The target is the lactose/cellobiose-specific IIB subunit of a bacterial phosphotransferase system.

Target sequence: MKKILVACGTGMATSTMISEKIKGILEEKGIDCVINQCILSEIASNASNVDLIVTSMRVDEEYNAPVLLGTAFLTGINEEEATEKLLEILS

Starting nanobody, numbered sequentially along the chain: QVQLQESGGGLVQAGGSLRLSCAASGSILSHYVTGWYRQAPGKQRELVAVINRGFSVYADSVKGRFTISRDNAKNTVYLQMDSLRPEDTAVYYCNADIFGEEEEEYWGQGTQVTVSS

Computed backbone of the complex, before any changes:
């Protein structure tokens, strides 16, 4: 069971879009996951026991888990590379 | 500043259809995750449907009945609501949420949808 935190800047709509993309990818590969969502300012308080943090914009802070920039899942640009990185981190 | 103008709300009998429109000015909607939320009396505002670049997400309660679409040439997002039920009664809000370098979120003023039995 992989625990993923998806964080975006303002609204939850962006994190929901990223979350649904990731869920689809992981289901295709048979990887069980739980995805929680937050805003960027809440990452530290929500990241204490997660396997991956995915963000809608670059963040400079370090957390207790790897950080992946998830903008490719919104833009479609370089989505294949982002998918490979996602799977590498979680496998 | 982005300004969002909803239209298309109203009173409809259960089983009927409505199409909501949200026209934007001041910026291009394709740069945003855009869509619709609703709020019924005494409940929290909830996501109904959002769209980005042809990928759409729906609340479970509306899947198969509502369809979101976007016309980039008209800078407008639509919500086609079919098979309406009394529990769909709410104020529907258009929303545009930017991603990337800045935190920006815009809301329309809302349009009432009332579904009578």
């Amino acid at each position: 069971m992989k625990k993923i935190l998806v964080a975006c800047g303002t609204g939850m709509a962006t994190s929901t879009m990223i979350s649904e993309k990731i869920k689809g990818i992981l289901e295709e590969k048979g990887i069980d996951c739980v995805i929680n969502q937050c805003i960027l300012s809440e990452i530290a308080s929500n990241a204490s026991n997660v396997d991956l943090i995915v963000t809608s914009m670059r963040v400079d802070e370090e957390y207790n888990a790897p950080v992946l920039l998830g903008t490719a899942f919104l833009t479609g640009i370089n989505e294949e590379e982002a998918t490979e990185k996602l799977l590498e981190i979680l496998s | 500043q982005v300004q969002l103008q909803e239209s298309g709300g109203g009173l409809v009998q259960a089983g009927g259809s409505l199409r909501l429109s949200c026209a934007a000015s001041g910026s291009i909607l394709s740069h945003y995750v855009t869509g619709w939320y609703r709020q019924a009396p005494g409940k929290q505002r909830e996501l109904v449907a959002v769209i980005n670049r042809g990928f759409s997400v729906y609340a479970d309660s509306v899947k198969g009945r509502f369809t979101i679409s976007r016309d980039n040439a008209k800078n407008t997002v639509y919500l086609q609501m079919d098979s309406l039920r009394p529990e769909d009664t709410a104020v529907y809000y258009c929303n545009a949420d930017i991603f990337g370098e800045e935190e920006e979120e815009y809301w329309g003023q809302g349009t009432q949808v009332t579904v009578s039995s």

All structures and binding outcomes here are computed predictions, and none is a measurement.

## Candidate 1

F55R with V57Y, both in the binder's CDR2: keep or toss, binding-wise?

Keep; predicted binding improves over the starting design. Like F55, R55 lies against target M17 and K21, but it trades contact with E20 for a hydrogen bond to the target's F73 backbone. Y57 stays on target E20 and exchanges M17 for T16, while binder L47 gains target A13.

These gains may outweigh placing R55 near the like-charged K21 and losing hydrogen bonds from binder N52 and D97 to the target backbone. Neither edit can be credited alone. Both carry forward into the reference, the best design so far, on which each new candidate is built.

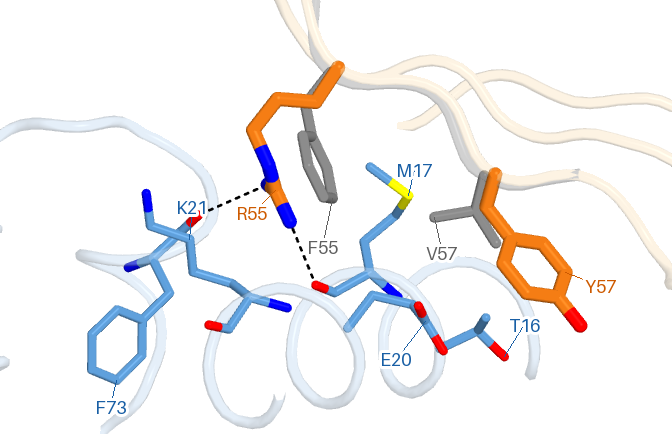
F55R and V57Y near target T16, M17, E20, K21 and F73, with old side chains gray, new ones orange and target residues blue. Each close-up shows one of several predicted models, with close polar atoms joined by dashes; only those that persist from model to model count as bonds in the text.

## Candidate 2

In your opinion, does V33Y in CDR1 push the binder's predicted affinity up or down?

Down, and sharply. V33 rests on target A13 and T14, whereas the tyrosine variant cannot be placed reliably. A large ring probably lacks room so close to the target helix.

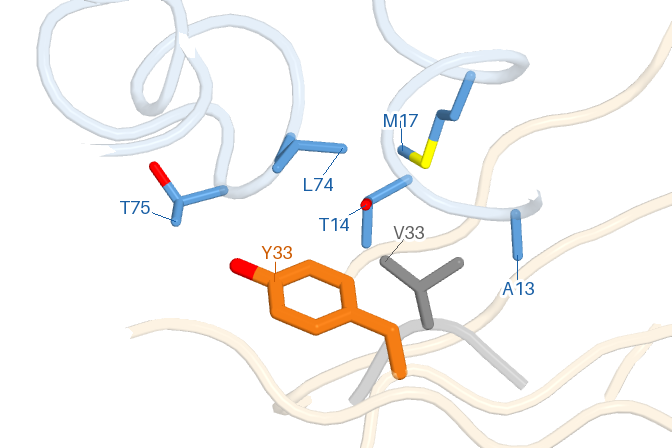
V33Y with target A13, T14, M17, L74 and T75.

## Candidate 3

Relative to the reference, would N52F in CDR2 with E105D in CDR3 be expected to raise or lower binding?

Lower it, most likely. F52 touches target M17 and L74, as N52 does, and D105 adds a hydrogen bond to target T10. Elsewhere, binder V33 gains target L74, but binder L47 and R53 lose their packing on target A13 and T75, respectively. That rearrangement may be the cost, though it cannot be assigned to either edit.

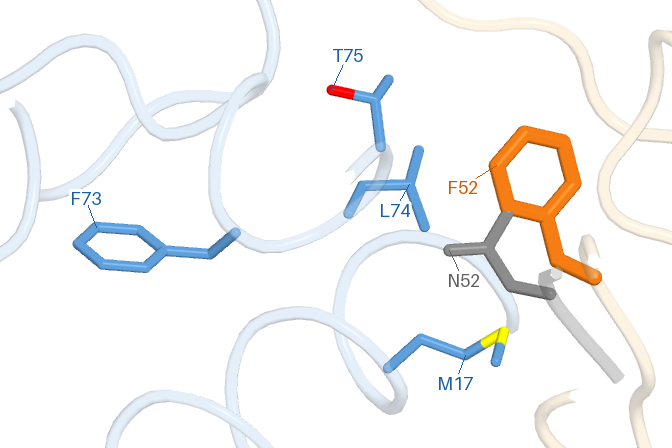
N52F with target M17, F73, L74 and T75.

## Candidate 4

Is complex formation favoured or disfavoured by D97Y in CDR3?

Strongly disfavoured, in the prediction. D97 hydrogen-bonds to target T14, and with tyrosine no dependable binding geometry emerges. Replacing a small carboxylate with an aromatic ring plausibly both removes that bond and crowds the site.

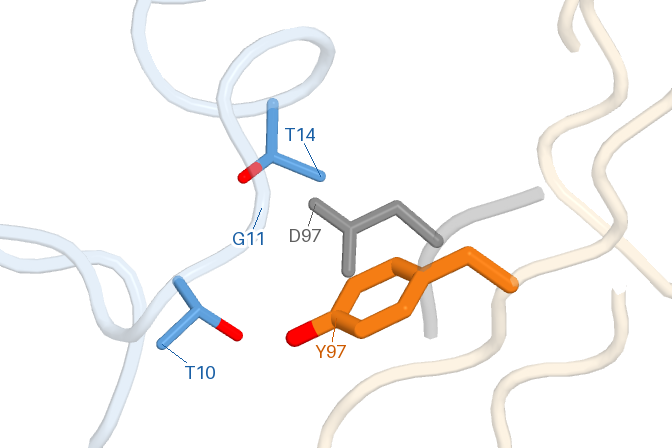
D97Y with target T10, G11 and T14.

## Candidate 5

V33I with Y57R: keep or toss?

Toss; predicted binding worsens greatly. In the reference, V33 meets target A13 and T14, and Y57 covers target T16 and E20. The edited complex is too uncertain to read contacts from. Isoleucine could crowd the helix, or arginine could be a poor substitute for the ring, but the pair leaves the cause open.

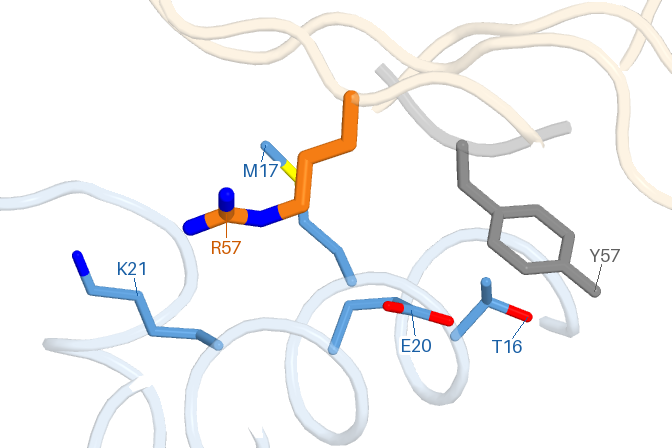
Y57R with target T16, M17, E20 and K21.

## Candidate 6

Would you say that D97E with F99Y, both in CDR3, pushes predicted affinity up or down?

Neither direction, it seems. The longer E97 keeps the hydrogen bond to target T14, adds a bond to its backbone and packs against G11 and A13. Y99 retains target L74 and T75 but loses T71. The edits may offset each other or may each matter little, and neither is carried forward.

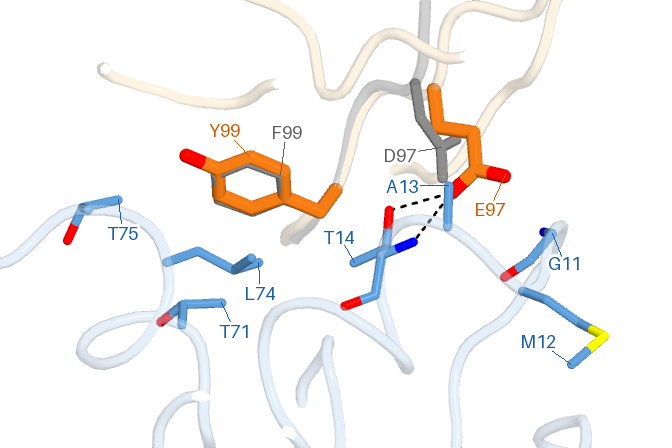
D97E and F99Y with target G11, A13, T14, T71, L74 and T75.

## Candidate 7

Compared with the reference, should R55F with S56D in CDR2 raise or lower predicted binding?

Lower it, most likely. Restoring F55 recovers contact with target E20 but gives up the bond to the F73 backbone, although binder N52 regains its bond to target L74. Binder S56 only grazes target M17, and D56 finds no lasting partner. The lost bond may matter, as may making this loop more negative near target E20.

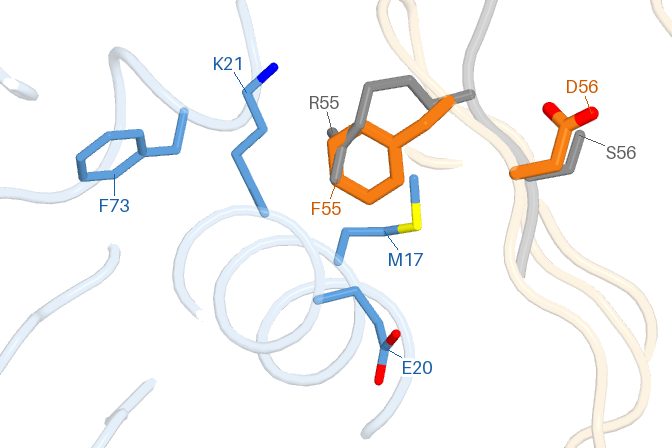
R55F and S56D with target M17, E20, K21 and F73.

## Candidate 8

Is complex formation favoured or disfavoured by R55T with S56H?

Neither; predicted formation is about the same, so the reference stands. T55 keeps target M17 and K21, and hydrogen-bonds to K21 in place of the F73 backbone. H56, like the serine, merely brushes target M17, while binder R53 now sits near the like-charged K21. Exchanging polar partners at binder position 55 may be a roughly even trade.

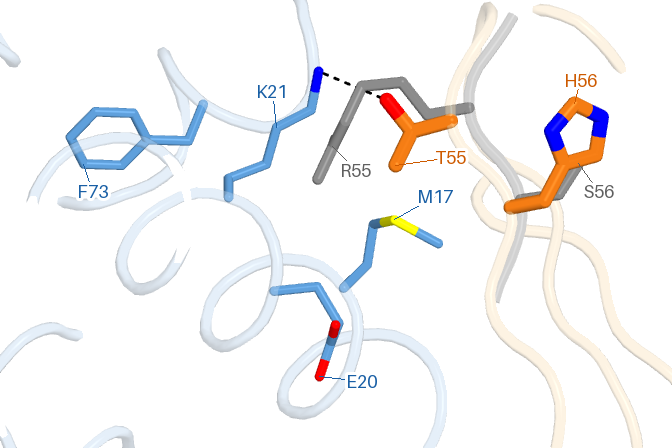
R55T and S56H with target M17, E20, K21 and F73.

## Candidate 9

R53L in CDR2 with E105H in CDR3: for binding, keep or toss?

Toss; modelled binding worsens. L53 lies against target L74 and T75, but lacks arginine's hydrogen bond to the L74 backbone. H105 only skims target T10 and G11, where E105 is seated on T10. Either loss could explain the decline.

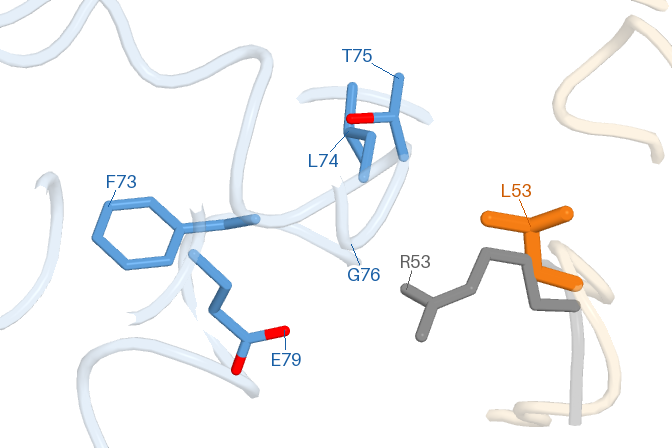
R53L with target F73, L74, T75, G76 and E79.

## Candidate 10

Which way do you think R55W with E105N pushes predicted affinity?

Down. W55 retains target M17 but loses both K21 and the bond to the F73 backbone, while N105 stays on target T10. Nearby contacts shift too, with binder R53 no longer packing on target T75. As with phenylalanine, an aromatic group at binder position 55 may fail to replace a useful polar contact, though neither ring is tested alone.

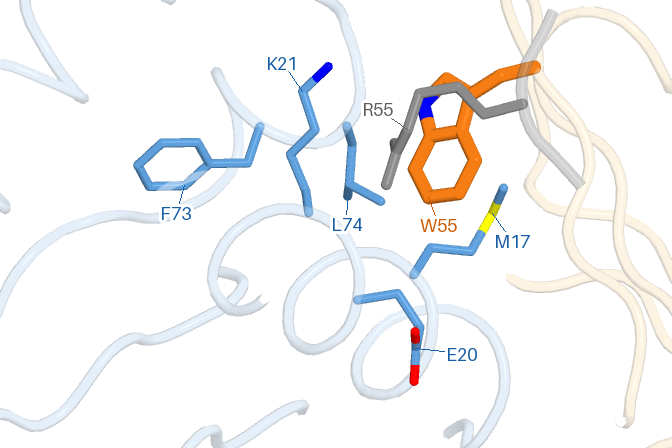
R55W with target M17, E20, K21, F73 and L74.

## Candidate 11

Do N52F and D97E together favour or disfavour complex formation?

They favour it, by prediction, and both enter the reference. Where D97 bonds only to target T14, E97 also reaches the backbone of M12, A13 and T14 and packs against G11 and A13. The first turn of a helix exposes backbone NH groups, which suit a carboxylate. F52 keeps target L74 and trades M17 for T75, while binder V33 gains L74.

Binder R53 loses its packing on target T75, and binder G100 loses a backbone bond to target S56. Each edit has appeared with another partner without benefit, so the gain may depend on the combination.

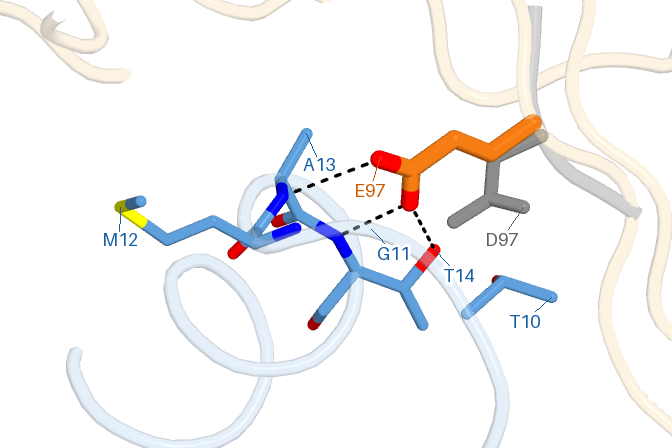
D97E with target T10, G11, M12, A13 and T14.

## Candidate 12

Y57S with E97M: keep or toss, as far as binding goes?

Toss; predicted binding is far worse. S57 hydrogen-bonds to target E20 but gives up the ring's packing on T16 and E20. M97 touches target T10 and loses the glutamate's bonds to M12, A13 and T14. Both regions of the interface change, so the blame cannot be divided from this pair.

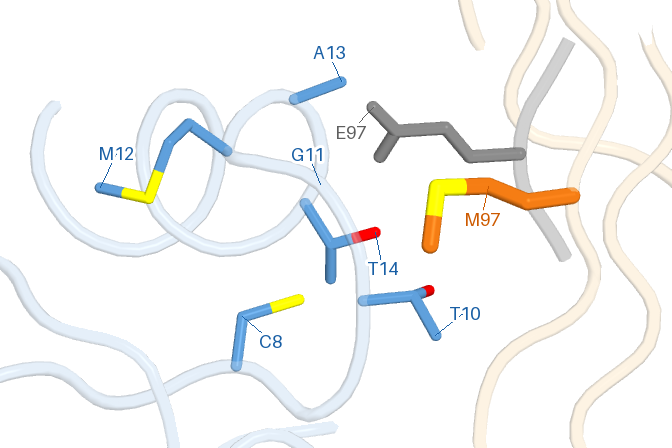
E97M with target T10, G11, M12, A13 and T14.

## Candidate 13

What is your view: does Y57S with E105K move predicted affinity up or down?

Down. S57 again swaps packing on target T16 and E20 for a hydrogen bond to E20. K105 settles on target T10, whereas E105 in this reference only grazes G11. The new contacts apparently do not replace the ring, though the charge reversal could also contribute.

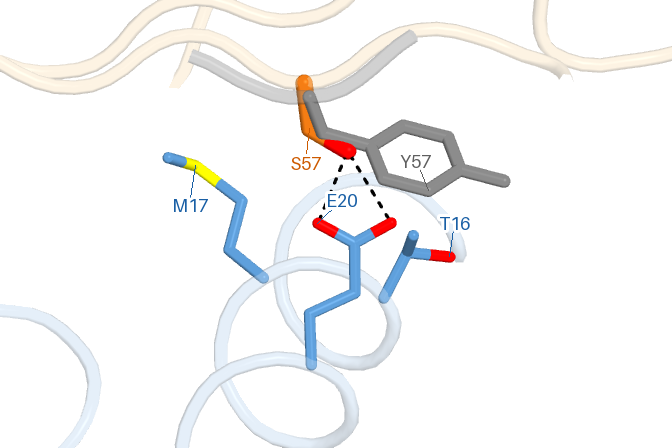
Y57S with target T16, M17 and E20.

## Candidate 14

Relative to the reference, would Y57K be expected to raise or lower binding?

Lower it, most likely. K57 touches target E20 but loses T16, and no salt bridge appears despite the opposite charges. This lone edit suggests that tyrosine's broad face suits this side of the helix better than a flexible, positive chain.

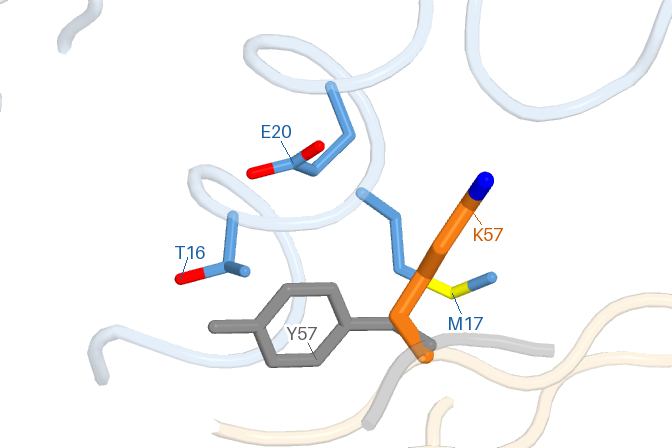
Y57K with target T16, M17 and E20.

## Candidate 15

Is complex formation favoured or disfavoured by E97V with E103N in CDR3?

Heavily disfavoured, as computed. V97 has no side-chain group to bond with target M12, A13 or T14, and makes only glancing contact with T10 and T14. E103 hydrogen-bonds to the backbone of target G9 and T10 and to target S56, whereas N103 just skims G9, T10 and M57. Removing either set of polar contacts could be costly.

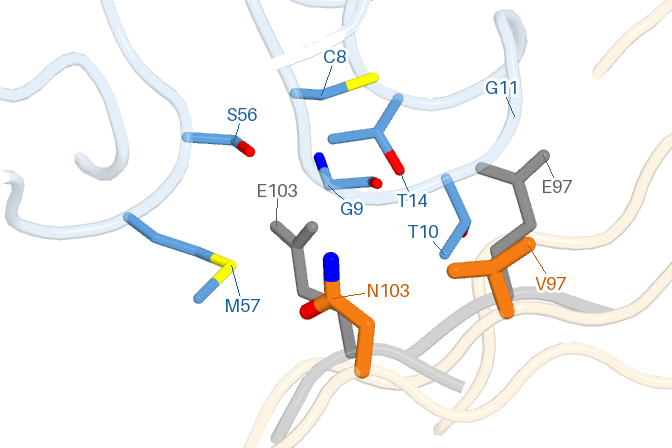
E97V and E103N with target G9, T10, G11, T14, S56 and M57.

## Candidate 16

E97Y with F99K: keep or toss?

Toss; predicted binding falls steeply. No trustworthy arrangement of the complex is found, so the new contacts are unknown. The edits remove both the carboxylate facing target M12 to T14 and the ring resting on target L74 and T75. The outcome echoes D97Y, but lysine's share cannot be separated.

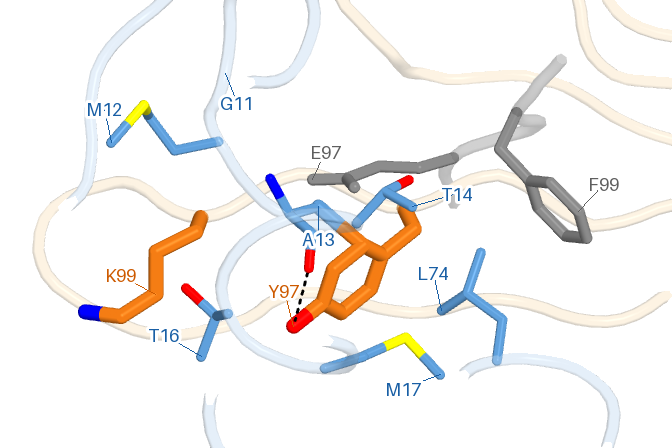
E97Y and F99K with target G11, M12, A13, T14 and L74.

## Candidate 17

Do you expect E97M by itself to push affinity up or down?

Far down, in the prediction. M97 rests on target T10 and loses the hydrogen bonds to M12, A13 and T14, and binder F52 gaining target M17 does not compensate. This isolates position 97: methionine is similar to glutamate in length, so the carboxylate is probably what the site needs.

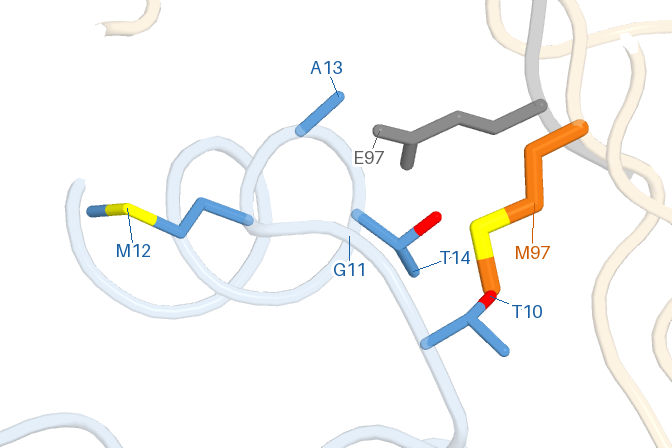
E97M with target T10 through T14.

## Candidate 18

Against the reference, would E103N alone be expected to raise or lower binding?

Neither; it would likely leave binding unchanged, and E103 stays. N103 keeps contact with target G9 but loses the hydrogen bonds to target G9, T10 and S56, along with packing on T10 and M57. These loop contacts seem to add little, which points to E97V as the likelier cause of the drop in candidate 15.

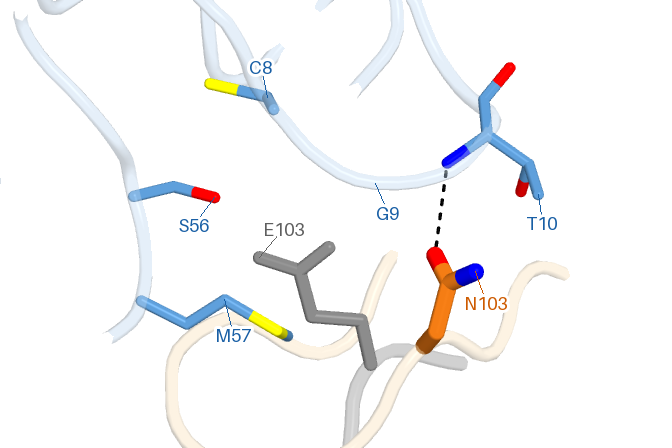
E103N with target G9, T10, S56 and M57.

## Candidate 19

Is complex formation favoured or disfavoured by E105D alone?

Favoured, according to the prediction, and the edit is kept. E105 grazes target G11, and the shorter D105 lightly touches T10 and G11. Such faint contacts do not explain the gain. The same edit accompanies a decline in candidate 3, with N52F and with aspartate still at binder position 97.

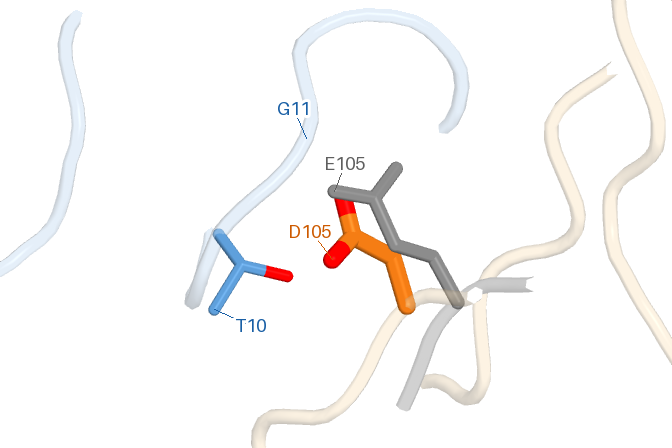
E105D with target T10 and G11.

## The resulting design

Candidate 19 is the best overall, carrying N52F, F55R, V57Y, D97E and E105D. Its predicted binding is far better than that of the starting design, with moderate confidence in the modelled interface.

Final sequence: QVQLQESGGGLVQAGGSLRLSCAASGSILSHYVTGWYRQAPGKQRELVAVIFRGRSYYADSVKGRFTISRDNAKNTVYLQMDSLRPEDTAVYYCNAEIFGEEEEDYWGQGTQVTVSS

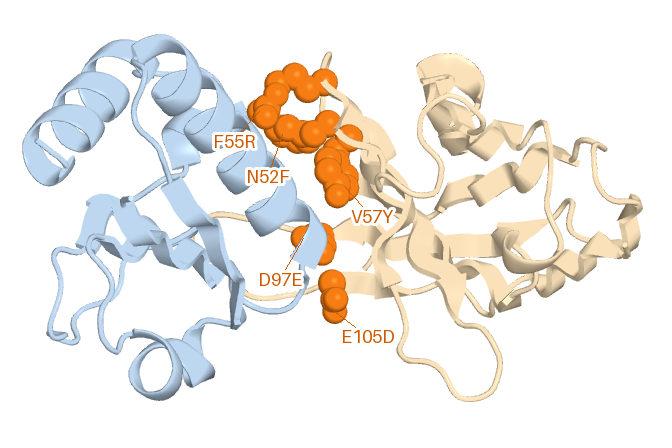
The final complex, with the target pale blue, the binder pale orange and side chains that differ from the start as orange spheres.

## What this target wants

Above all, the predictions favour a carboxylate at binder position 97, facing the helix that begins at target M12. Glutamate does best when paired with F52, which lies on target L74. They also favour a compact valine at 33 against target A13, and tyrosine at 57 across target T16 and E20.

With less certainty, because the evidence comes from paired edits, they favour hydrogen-bonding side chains at binder positions 53 and 55, where arginines reach the backbone of target F73 to T75, and an aromatic ring at 99 over target L74 and T75. Aspartate is preferred to glutamate at binder position 105 in the final setting, while 103 tolerates asparagine.

The predictions argue against nonpolar or aromatic residues at 97, a bulky ring at 33, and lysine at 57. Serine or arginine at 57 and aromatic rings at 55 also look unpromising, though they are tested only alongside other edits.